The binder covered a largely helical surface of an addiction module antidote protein from Pseudomonadota. That surface offered a patch of methionines and tyrosines, a neighbouring run of glutamates, and a C-terminal stretch ending in small nonpolar residues.

Target sequence: MTVTTREFDAARYLKNEKMMAMYLETVLEEGTTAEFIQALNTVARAKGMSELAEKTGIGRESLYKTLSSEKPRFDTILKIISALGLSLSINAKDAVA

Starting binder, an antibody Fv: VH: QVQLQESGPGLVKPSETLSLTCTVSGFLSDNHYYHWVRQAPGKGLEWLGVINTSGSTNYNTPFTSRLTISVDTSKNQFSLKLSSVTAADTAVYYCARGYRRYISHWGQGTLVTVSS VL: EIVLTQSPDFQSVTPKEKVTITCRASQSVSFYLHWYQQKPDQSPKLLIKHALMLASGIPSRFSGSGSGTDFTLTINSLEAEDAATYYCQQKQSRQWTFGQGTKLEIK

Modelled complex:
């Protein structure tokens, strides 16, 4: 994989967890599941796969495989999100809240 | 690319009800929110209200007594009714679609003039 | 209600110049501040979302910055087509508000 504009764009969003959350939330809201996994891969690679492997207890090769998969395991995705200092939440769709 | 198109009378008499319909290309999505925004001549943008495909609404506070927004998902339309209009309600009216915190697509706008 | 105050109200600028427009919120909106461009006799168009993110199809000469209460829209080498009115917008709680607008004229 060559360096892409997505990796360069992600650097703007790696200053802190709030910026990472905003970026990933926007991609999740506007894009497909595949686009979200790709965005998560970009953020994870910029943060460092070795650090994520230590935090998650998942081998580096398994992390890479998960983040390039079309259908990654959801429990693995949750672990990666947590290791990035983020969490997921579920909210009722308030029409206008 | 989604397209939104306003339709309705361009001239409304004082004290009557202003009524507009927005037709959305494709379908009304439950992942989006549908807005009315207006702009008086030479003035800024004023948000009026928002509706989702379930019919849940939220209105800008000064308009709560006069404004009704409704939706018809089978026709891919949502609408605006503003009662008891005056000259102050003369504006270009936009329908729009957005996400939770911002508007991503705007109609072309339609001028509604309130005049005797 | 959160009030958005833009500065300046009006600015006349020369092509190729760097232009900065500000938006100040009366209370924190975190990163949830968005920018729109409205060219004469046209509908508004989304320019920047979430303070920092360029909307699809927007030229890279546009950029946004800020968080909390102070936000900036920057145009790095103004083009003649950038003559427009620019609005910031926020939604926190249940009310959507726009700034009063900043009109740019190009010489």
């Amino acid at each position: 994989m060559t360096v892409t504009t997505r990796e360069f764009d992600a650097a703007r969003y790696l200053k802190n967890e709030k910026m990472m959350a905003m970026y990933l939330e926007t991609v999740l809201e506007e894009g497909t599941t595949a686009e979200f996994i790709q965005a998560l891969n970009t953020v994870a690679r910029a943060k460092g796969m070795s650090e994520l492997a230590e935090k998650t207890g998942i081998g580096r090769e398994s992390l890479y495989k998960t983040l390039s998969s079309e259908k990654p395991r959801f429990d693995t995705i949750l672990k990666i999100i947590s290791a990035l200092g983020l969490s997921l939440s579920i909210n009722a769709k308030d029409a206008v809240a | 690319q989604v397209q939104l198109q306003e339709s309705g009378p361009g001239l409304v008499k004082p004290s009557e009800t202003l009524s507009l319909t927005c037709t959305v290309s494709g379908f009304l999505s439950d992942n989006h929110y549908y807005h009315w925004v207006r702009q008086a001549p030479g003035k800024g943008l004023e948000w009026l209200g928002v509706i989702n495909t379930s019919g849940s609404t939220n209105y800008n506070t000064p308009f709560t007594s006069r404004l009704t927004i409704s939706v018809d998902t089978s026709k891919n339309q949502f609408s605006l009714k503003l009662s008891s209009v005056t000259a102050a309600d003369t504006a270009v009216y936009y329908c729009a679609r957005g996400y939770r915190r911002y508007i991503s697509h705007w109609g072309q706008g339609t001028l509604v003039t309130v005049s005797s | 209600e959160i009030v958005l105050t833009q500065s300046p109200d009006f600015q006349s600028v020369t092509p190729k110049e760097k232009v900065t427009i500000t938006c100040r919120a009366s209370q924190s909106v975190s990163f949830y501040l968005h920018w729109y461009q409205q060219k004469p006799d046209q509908s508004p168009k989304l320019l920047i979302k979430h303070a920092l993110m360029l909307a699809s199809g927007i030229p890279s000469r546009f950029s946004g910055s800020g968080s909390g209460t102070d936000f900036t829209l920057t145009i790095n080498s103004l083009e003649a087509e950038d003559a427009a009115t620019y609005y910031c917008q926020q939604k926190q709680s249940r009310q959507w508000t726009f700034g009063q607008g900043t009109k740019l004229e190009i010489k």

All structures and changes in binding described here were predicted, not measured. Numbering runs sequentially along each chain, and numbered residues without a chain label belong to the target. Each trial was built on, and compared with, the best design so far, called the template.

## Trial 1: light-chain H50Y

With light-chain H50Y in place, predicted binding was far worse. The histidine had rested against Met22 and hydrogen-bonded to Thr26. The variant could not be placed reliably, so crowding by the larger ring remained only a possible cause.

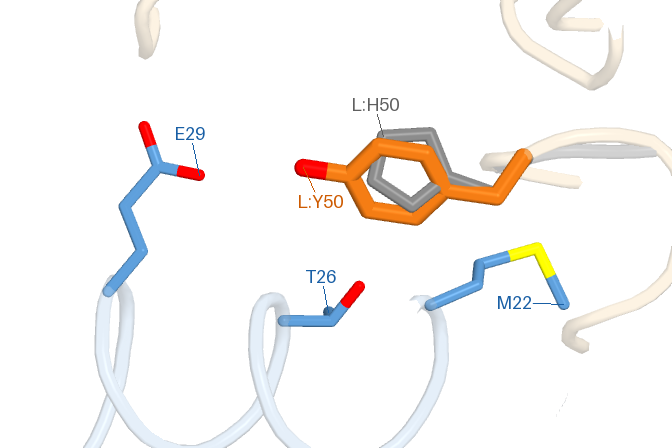
Light-chain H50Y is overlaid on the template's pose, with the old side chain gray, the new one orange, and target Met22, Thr26 and Glu29 blue. Only one of the repeated predictions is pictured each time, with dashes for its possible hydrogen bonds; the text follows the consensus of the predictions, so the two can differ.

## Trial 2: light-chain S30G

The light-chain S30G variant was predicted to bind about as strongly as the template, which was retained. Serine had made no lasting contact, and glycine only grazed Met22 in a different pose, suggesting that the hydroxyl contributed little.

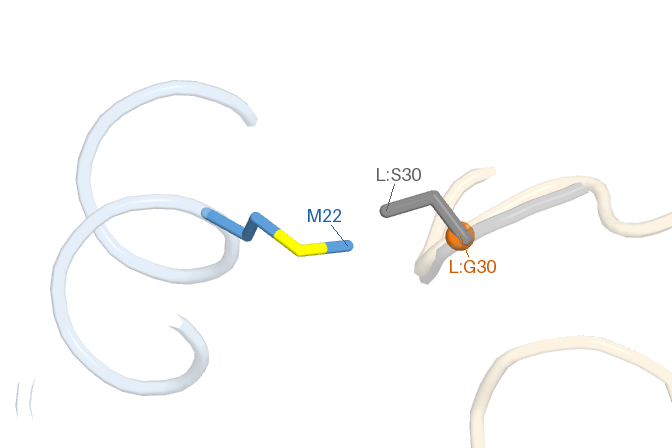
Light-chain S30G appears beside target Met22, with the template overlaid on the new pose.

## Trial 3: heavy-chain R100T

Heavy-chain R100T raised predicted binding and entered the template. Arginine had formed a salt bridge with Glu25 and a backbone hydrogen bond to Glu29. Threonine kept the backbone bond, added another hydrogen bond to Glu29 and nestled against it. This closer fit apparently outweighed losing both the salt bridge and a backbone bond from heavy-chain Asp30 to Lys93.

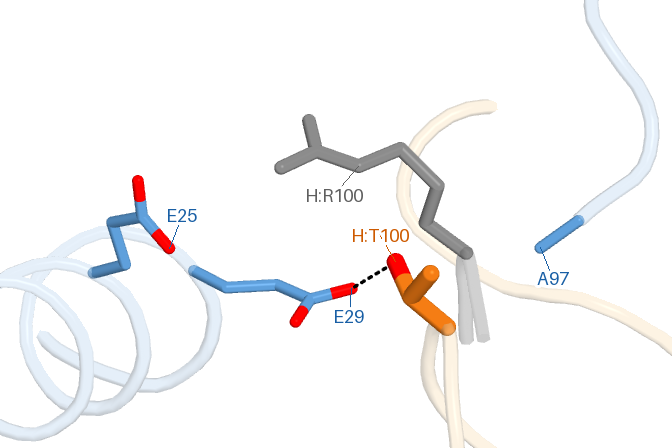
Heavy-chain R100T is shown with target Glu25, Glu29 and Ala97.

## Trial 4: swaps in both chains

Heavy-chain S54T with light-chain Y32F, L52S and R94L greatly destabilized the modelled complex. Light-chain Leu52 had leaned on Tyr13 and light-chain Arg94 had brushed Val96 and Ala97, while the other two positions lacked stable contacts. Losing the leucine's nonpolar surface may have mattered, but no dependable structure emerged and no single swap could be blamed.

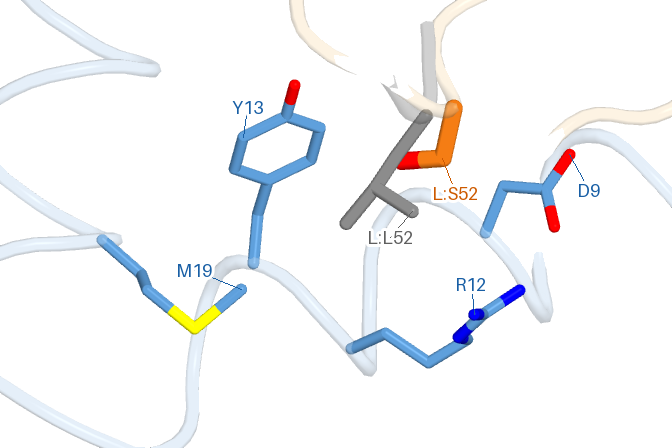
Light-chain L52S is overlaid on the template's pose near target Asp9, Arg12, Tyr13 and Met19.

## Trial 5: light-chain H50L

Once light-chain H50L was made, binding was expected to be poorer. Leucine still lay against Met22 and Thr26 but could not reproduce histidine's hydrogen bond to Thr26. Together with the tyrosine result, this suggested a site suited to a side chain both compact and polar.

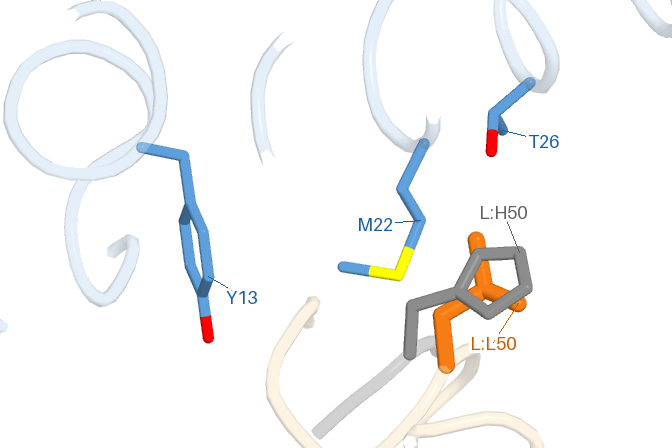
Light-chain H50L is shown with target Tyr13, Met22 and Thr26.

## Trial 6: swaps across the heavy-chain loops

With heavy-chain Y33I, N52V, S54Y and Y99N in place, predicted binding was far worse. Heavy-chain Tyr33 and Asn52 had touched Val96, heavy-chain Tyr99 had covered Glu29 and Glu30, and the serine had lacked a regular partner. Two aromatic contacts were thus altered at once, but the variant's placement was uncertain and the effects could not be separated.

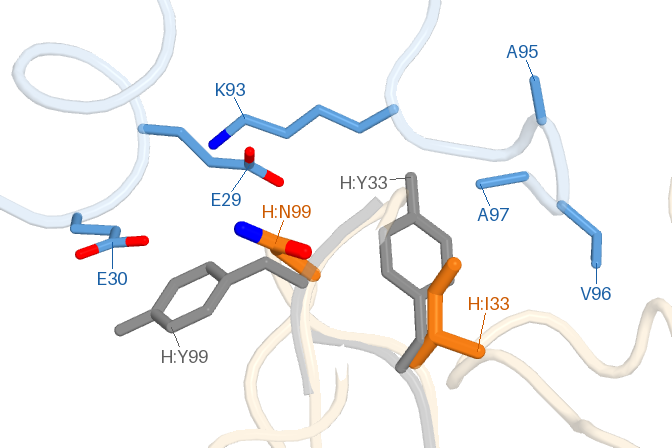
Heavy-chain Y99N and Y33I are overlaid on the template's pose near target Glu29, Glu30, Lys93 and Val96.

## Trial 7: heavy-chain N52D

The heavy-chain N52D variant was computed to bind more weakly than the template. Aspartate touched Val96 as asparagine had, but the pose shifted and light-chain Leu52 left Tyr13. Since the two side chains are similar in shape, the likely cost was a negative charge beside nonpolar Val96 and near acidic Asp94.

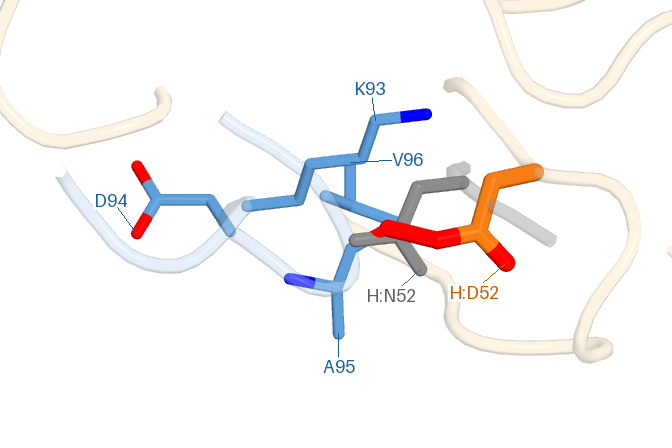
Heavy-chain N52D is shown with target Lys93, Asp94, Ala95 and Val96.

## Trial 8: heavy-chain Y102R

Heavy-chain Y102R lowered predicted binding. Tyrosine's hydrogen bond to Glu30 gave way to salt bridges with Glu30 and Glu35, and the binder sat differently. Charged groups must shed water to pair, and the new bridges may not have repaid that cost or the rearrangement.

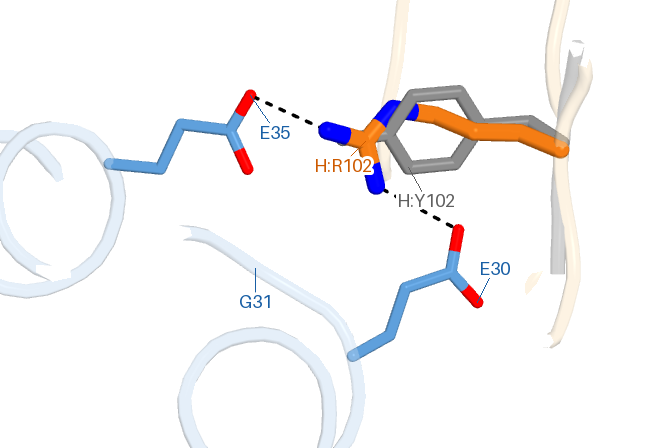
Heavy-chain Y102R appears near target Glu30, Gly31 and Glu35, with the template overlaid on the new pose.

## Trial 9: two swaps in each chain

Heavy-chain S56G and Y99N with light-chain S30I and K91D severely destabilized the modelled complex, leaving no trustworthy pose. The two serines had made little or no contact. Heavy-chain Tyr99, however, had lain over Glu29 and Glu30, and light-chain Lys91 had touched Ala97 and hydrogen-bonded to its backbone. Removing the ring and reversing the charge were both plausible causes, though neither was isolated here.

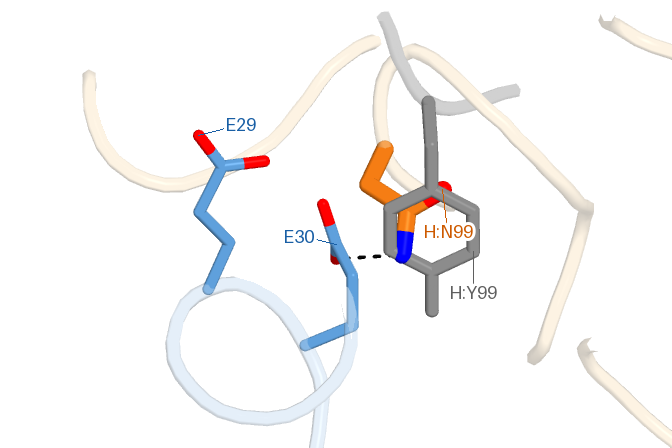
Heavy-chain Y99N is shown with target Glu29 and Glu30.

## Trial 10: heavy-chain T100W

After heavy-chain T100W, binding was expected to be much poorer. Threonine had fitted against Glu29 and hydrogen-bonded to it, whereas tryptophan yielded no reliable structure. Threonine had now outperformed two much larger residues, suggesting that a small polar group suited this position.

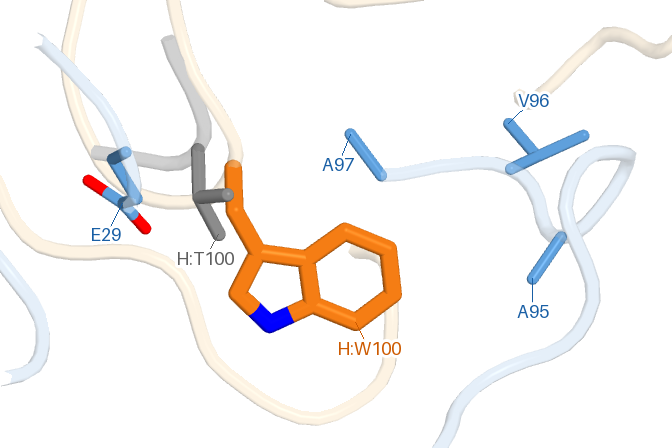
Heavy-chain T100W is shown with target Glu29, Ala95, Val96 and Ala97.

## Trial 11: light-chain F31V

With light-chain F31V in place, predicted binding was about the same, and the swap was not kept. Phenylalanine had spanned Met19 and Met22, while valine reached only Met22. Light-chain His50 also lost its hydrogen bond to Thr26, so neither that particular bond nor the Met19 contact seemed indispensable.

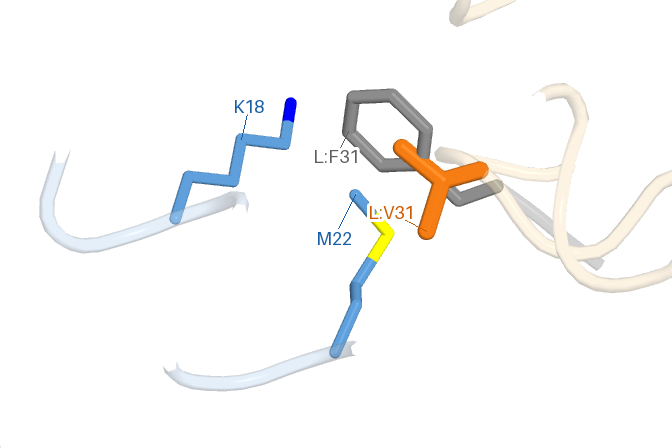
Light-chain F31V appears near target Lys18 and Met22, with the template overlaid on the new pose.

## Trial 12: light-chain K49Y

The light-chain K49Y variant was predicted to bind far more weakly than the template. This framework lysine had formed a salt bridge with Glu30, which neutral tyrosine could not supply. With the variant's position unresolved, lost charge and added bulk were both possible explanations.

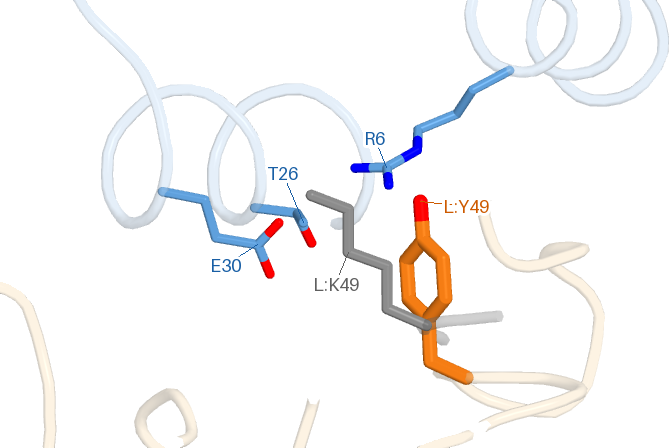
Light-chain K49Y is shown with target Arg6, Thr26 and Glu30.

## Trial 13: heavy-chain Y99A

Heavy-chain Y99A sent predicted binding sharply down. The tyrosine, in the third heavy-chain loop, had presented a broad face to Glu29 and Glu30. Alanine gave no credible pose, presumably because a methyl group could not replace that surface.

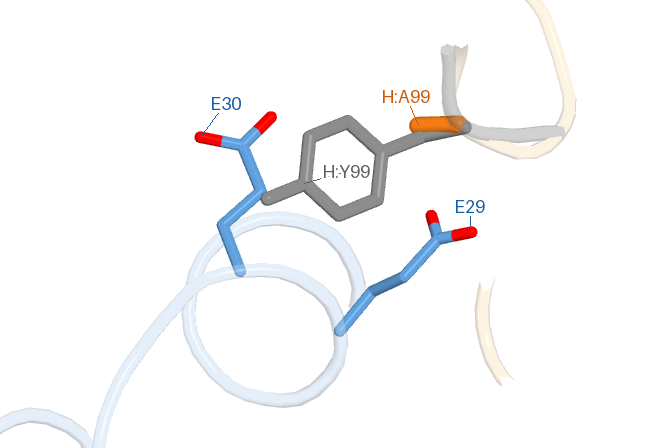
Heavy-chain Y99A is overlaid on the template's pose beside target Glu29 and Glu30.

## Trial 14: heavy-chain Y99F

Heavy-chain Y99F left the modelled complex about as stable as before, and the template kept its tyrosine. Phenylalanine preserved the contacts with Glu29 and Glu30, although light-chain Lys91 no longer pressed against Ala97. Set beside the alanine result, this implied that the ring mattered much more than its hydroxyl.

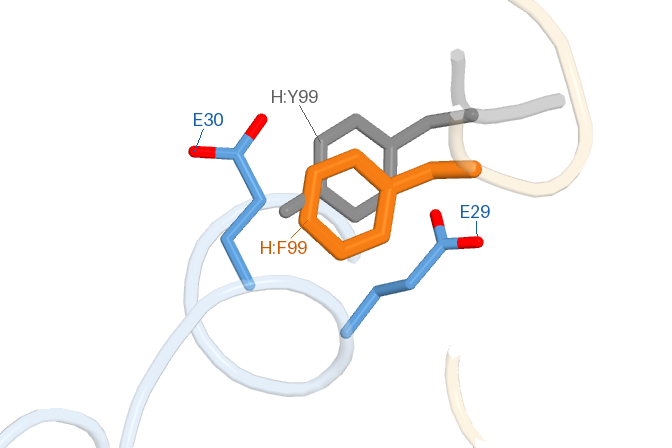
Heavy-chain Y99F is shown with target Glu29 and Glu30.

## Trial 15: light-chain F31I

After light-chain F31I, binding was expected to be comparable, and the template stood. Like valine, isoleucine kept Met22 and relinquished Met19. Elsewhere, light-chain Leu54 gained a backbone hydrogen bond to Tyr13, and heavy-chain Asn52 left Val96. A nonpolar contact with Met22 appeared sufficient at the swapped position.

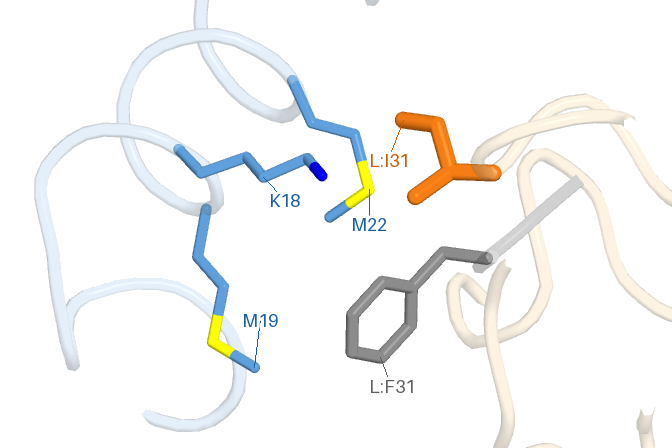
Light-chain F31I is shown with target Lys18, Met19 and Met22.

## Trial 16: light-chain M53V

With light-chain M53V in place, predicted binding was better, and the variant became the template. Methionine had touched Tyr13, Tyr23 and Thr26, and valine added Met22. A shorter, less flexible side chain may have let the surfaces settle together more readily.

Other contacts moved too. Light-chain His50 exchanged its hydrogen bond to Thr26 for one to the Met22 backbone, light-chain Tyr32 met Glu25, and heavy-chain Asn52 bonded to the Ala95 backbone, while light-chain Leu52 lost Tyr13.

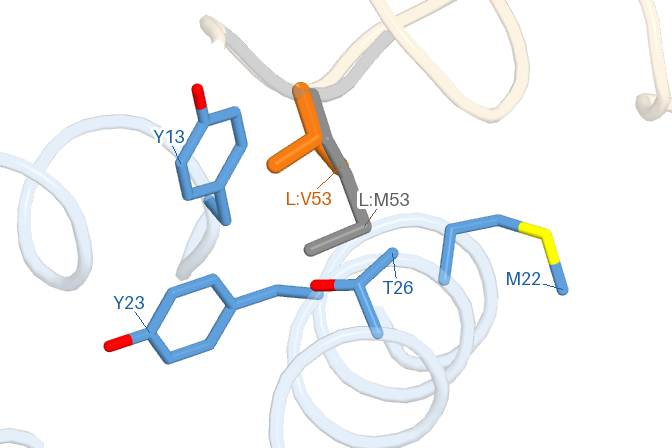
Light-chain M53V appears among target Tyr13, Met22, Tyr23 and Thr26, with the previous template overlaid on the new pose.

## Trial 17: heavy-chain N52L

The heavy-chain N52L variant was computed to bind more strongly and was carried forward. Leucine traded asparagine's hydrogen bond to the Ala95 backbone for close contact with Lys93 and Ala97. Heavy-chain Val50 reached Ala97, heavy-chain Ser56 settled against Asp94, and light-chain Leu52 regained Tyr13.

In exchange, heavy-chain Asn58 left Val96, light-chain Arg94 lost a salt bridge with Asp94, and light-chain Trp96 lost a hydrogen bond to the Ala97 backbone. The order of leucine above asparagine above aspartate suggested a preference for nonpolar surface here.

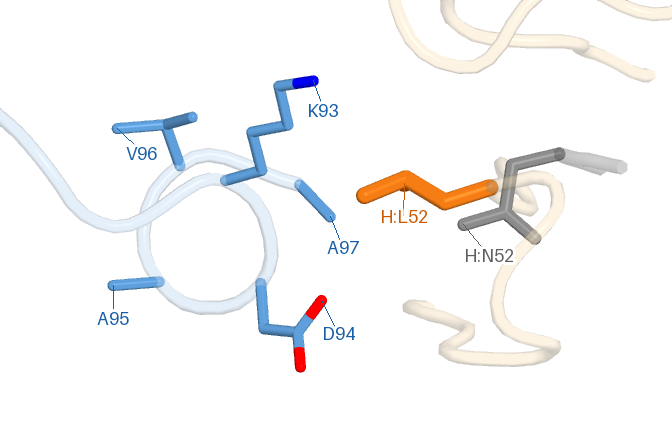
Heavy-chain N52L is shown with target Lys93 through Ala97.

## Trial 18: two swaps in each chain

Heavy-chain N31R and S56F with light-chain L52F and Q95P raised predicted binding, and all were kept. At heavy-chain position 31, asparagine had only skimmed Lys93, whereas arginine hydrogen-bonded to the backbones of Glu29 and Gly31. Heavy-chain Phe56 gave up serine's hydrogen bond to Asp94 but covered both Asp94 and Ala97. Light-chain Phe52 retained leucine's contacts with Tyr13, Met19 and Met22, and light-chain position 95 still had no consistent partner.

Elsewhere, heavy-chain Thr100 gained contact with Val96 as heavy-chain Tyr33 lost it, light-chain Val53 left Tyr13, and light-chain Leu54 left Arg12. Arginine's reach and the broader rings may have helped, but the gain could be assigned only to the group.

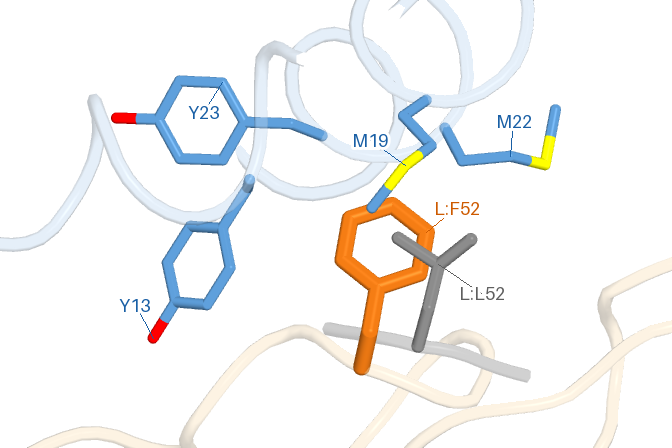
Light-chain L52F is shown with target Tyr13, Met19, Met22 and Tyr23.

## The resulting design

The best design carried heavy-chain N31R, N52L, S56F and R100T with light-chain L52F, M53V and Q95P, and was predicted to bind far better than the start.

Final sequence: VH: QVQLQESGPGLVKPSETLSLTCTVSGFLSDRHYYHWVRQAPGKGLEWLGVILTSGFTNYNTPFTSRLTISVDTSKNQFSLKLSSVTAADTAVYYCARGYTRYISHWGQGTLVTVSS VL: EIVLTQSPDFQSVTPKEKVTITCRASQSVSFYLHWYQQKPDQSPKLLIKHAFVLASGIPSRFSGSGSGTDFTLTINSLEAEDAATYYCQQKQSRPWTFGQGTKLEIK

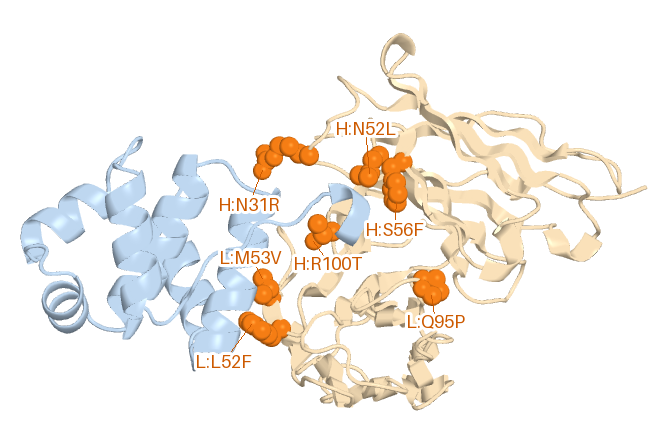
The whole final complex is shown with the target pale blue, the binder pale orange, and side chains that differ from the start as orange spheres.

Around target Glu29 and Glu30, the predictions favored an aromatic ring at heavy-chain 99, a small hydrogen-bonding residue at heavy-chain 100, tyrosine over arginine at heavy-chain 102, and lysine at light-chain 49. On the methionine-rich patch they favored compact, polar histidine at light-chain 50 among nonpolar neighbours, with valine at light-chain 53, leucine or phenylalanine at light-chain 52, and latitude in size at light-chain 31. Against the C-terminal stretch they favored leucine at heavy-chain 52, while heavy-chain Arg31 and Phe56 were supported only as part of a combination.

The changes to avoid were removing the ring at heavy-chain 99, putting a large ring at heavy-chain 100 or light-chain 49 or 50, making light-chain 50 nonpolar, and placing an acid at heavy-chain 52. Even on the acidic part of this surface, the predictions favored close fit over additional salt bridges.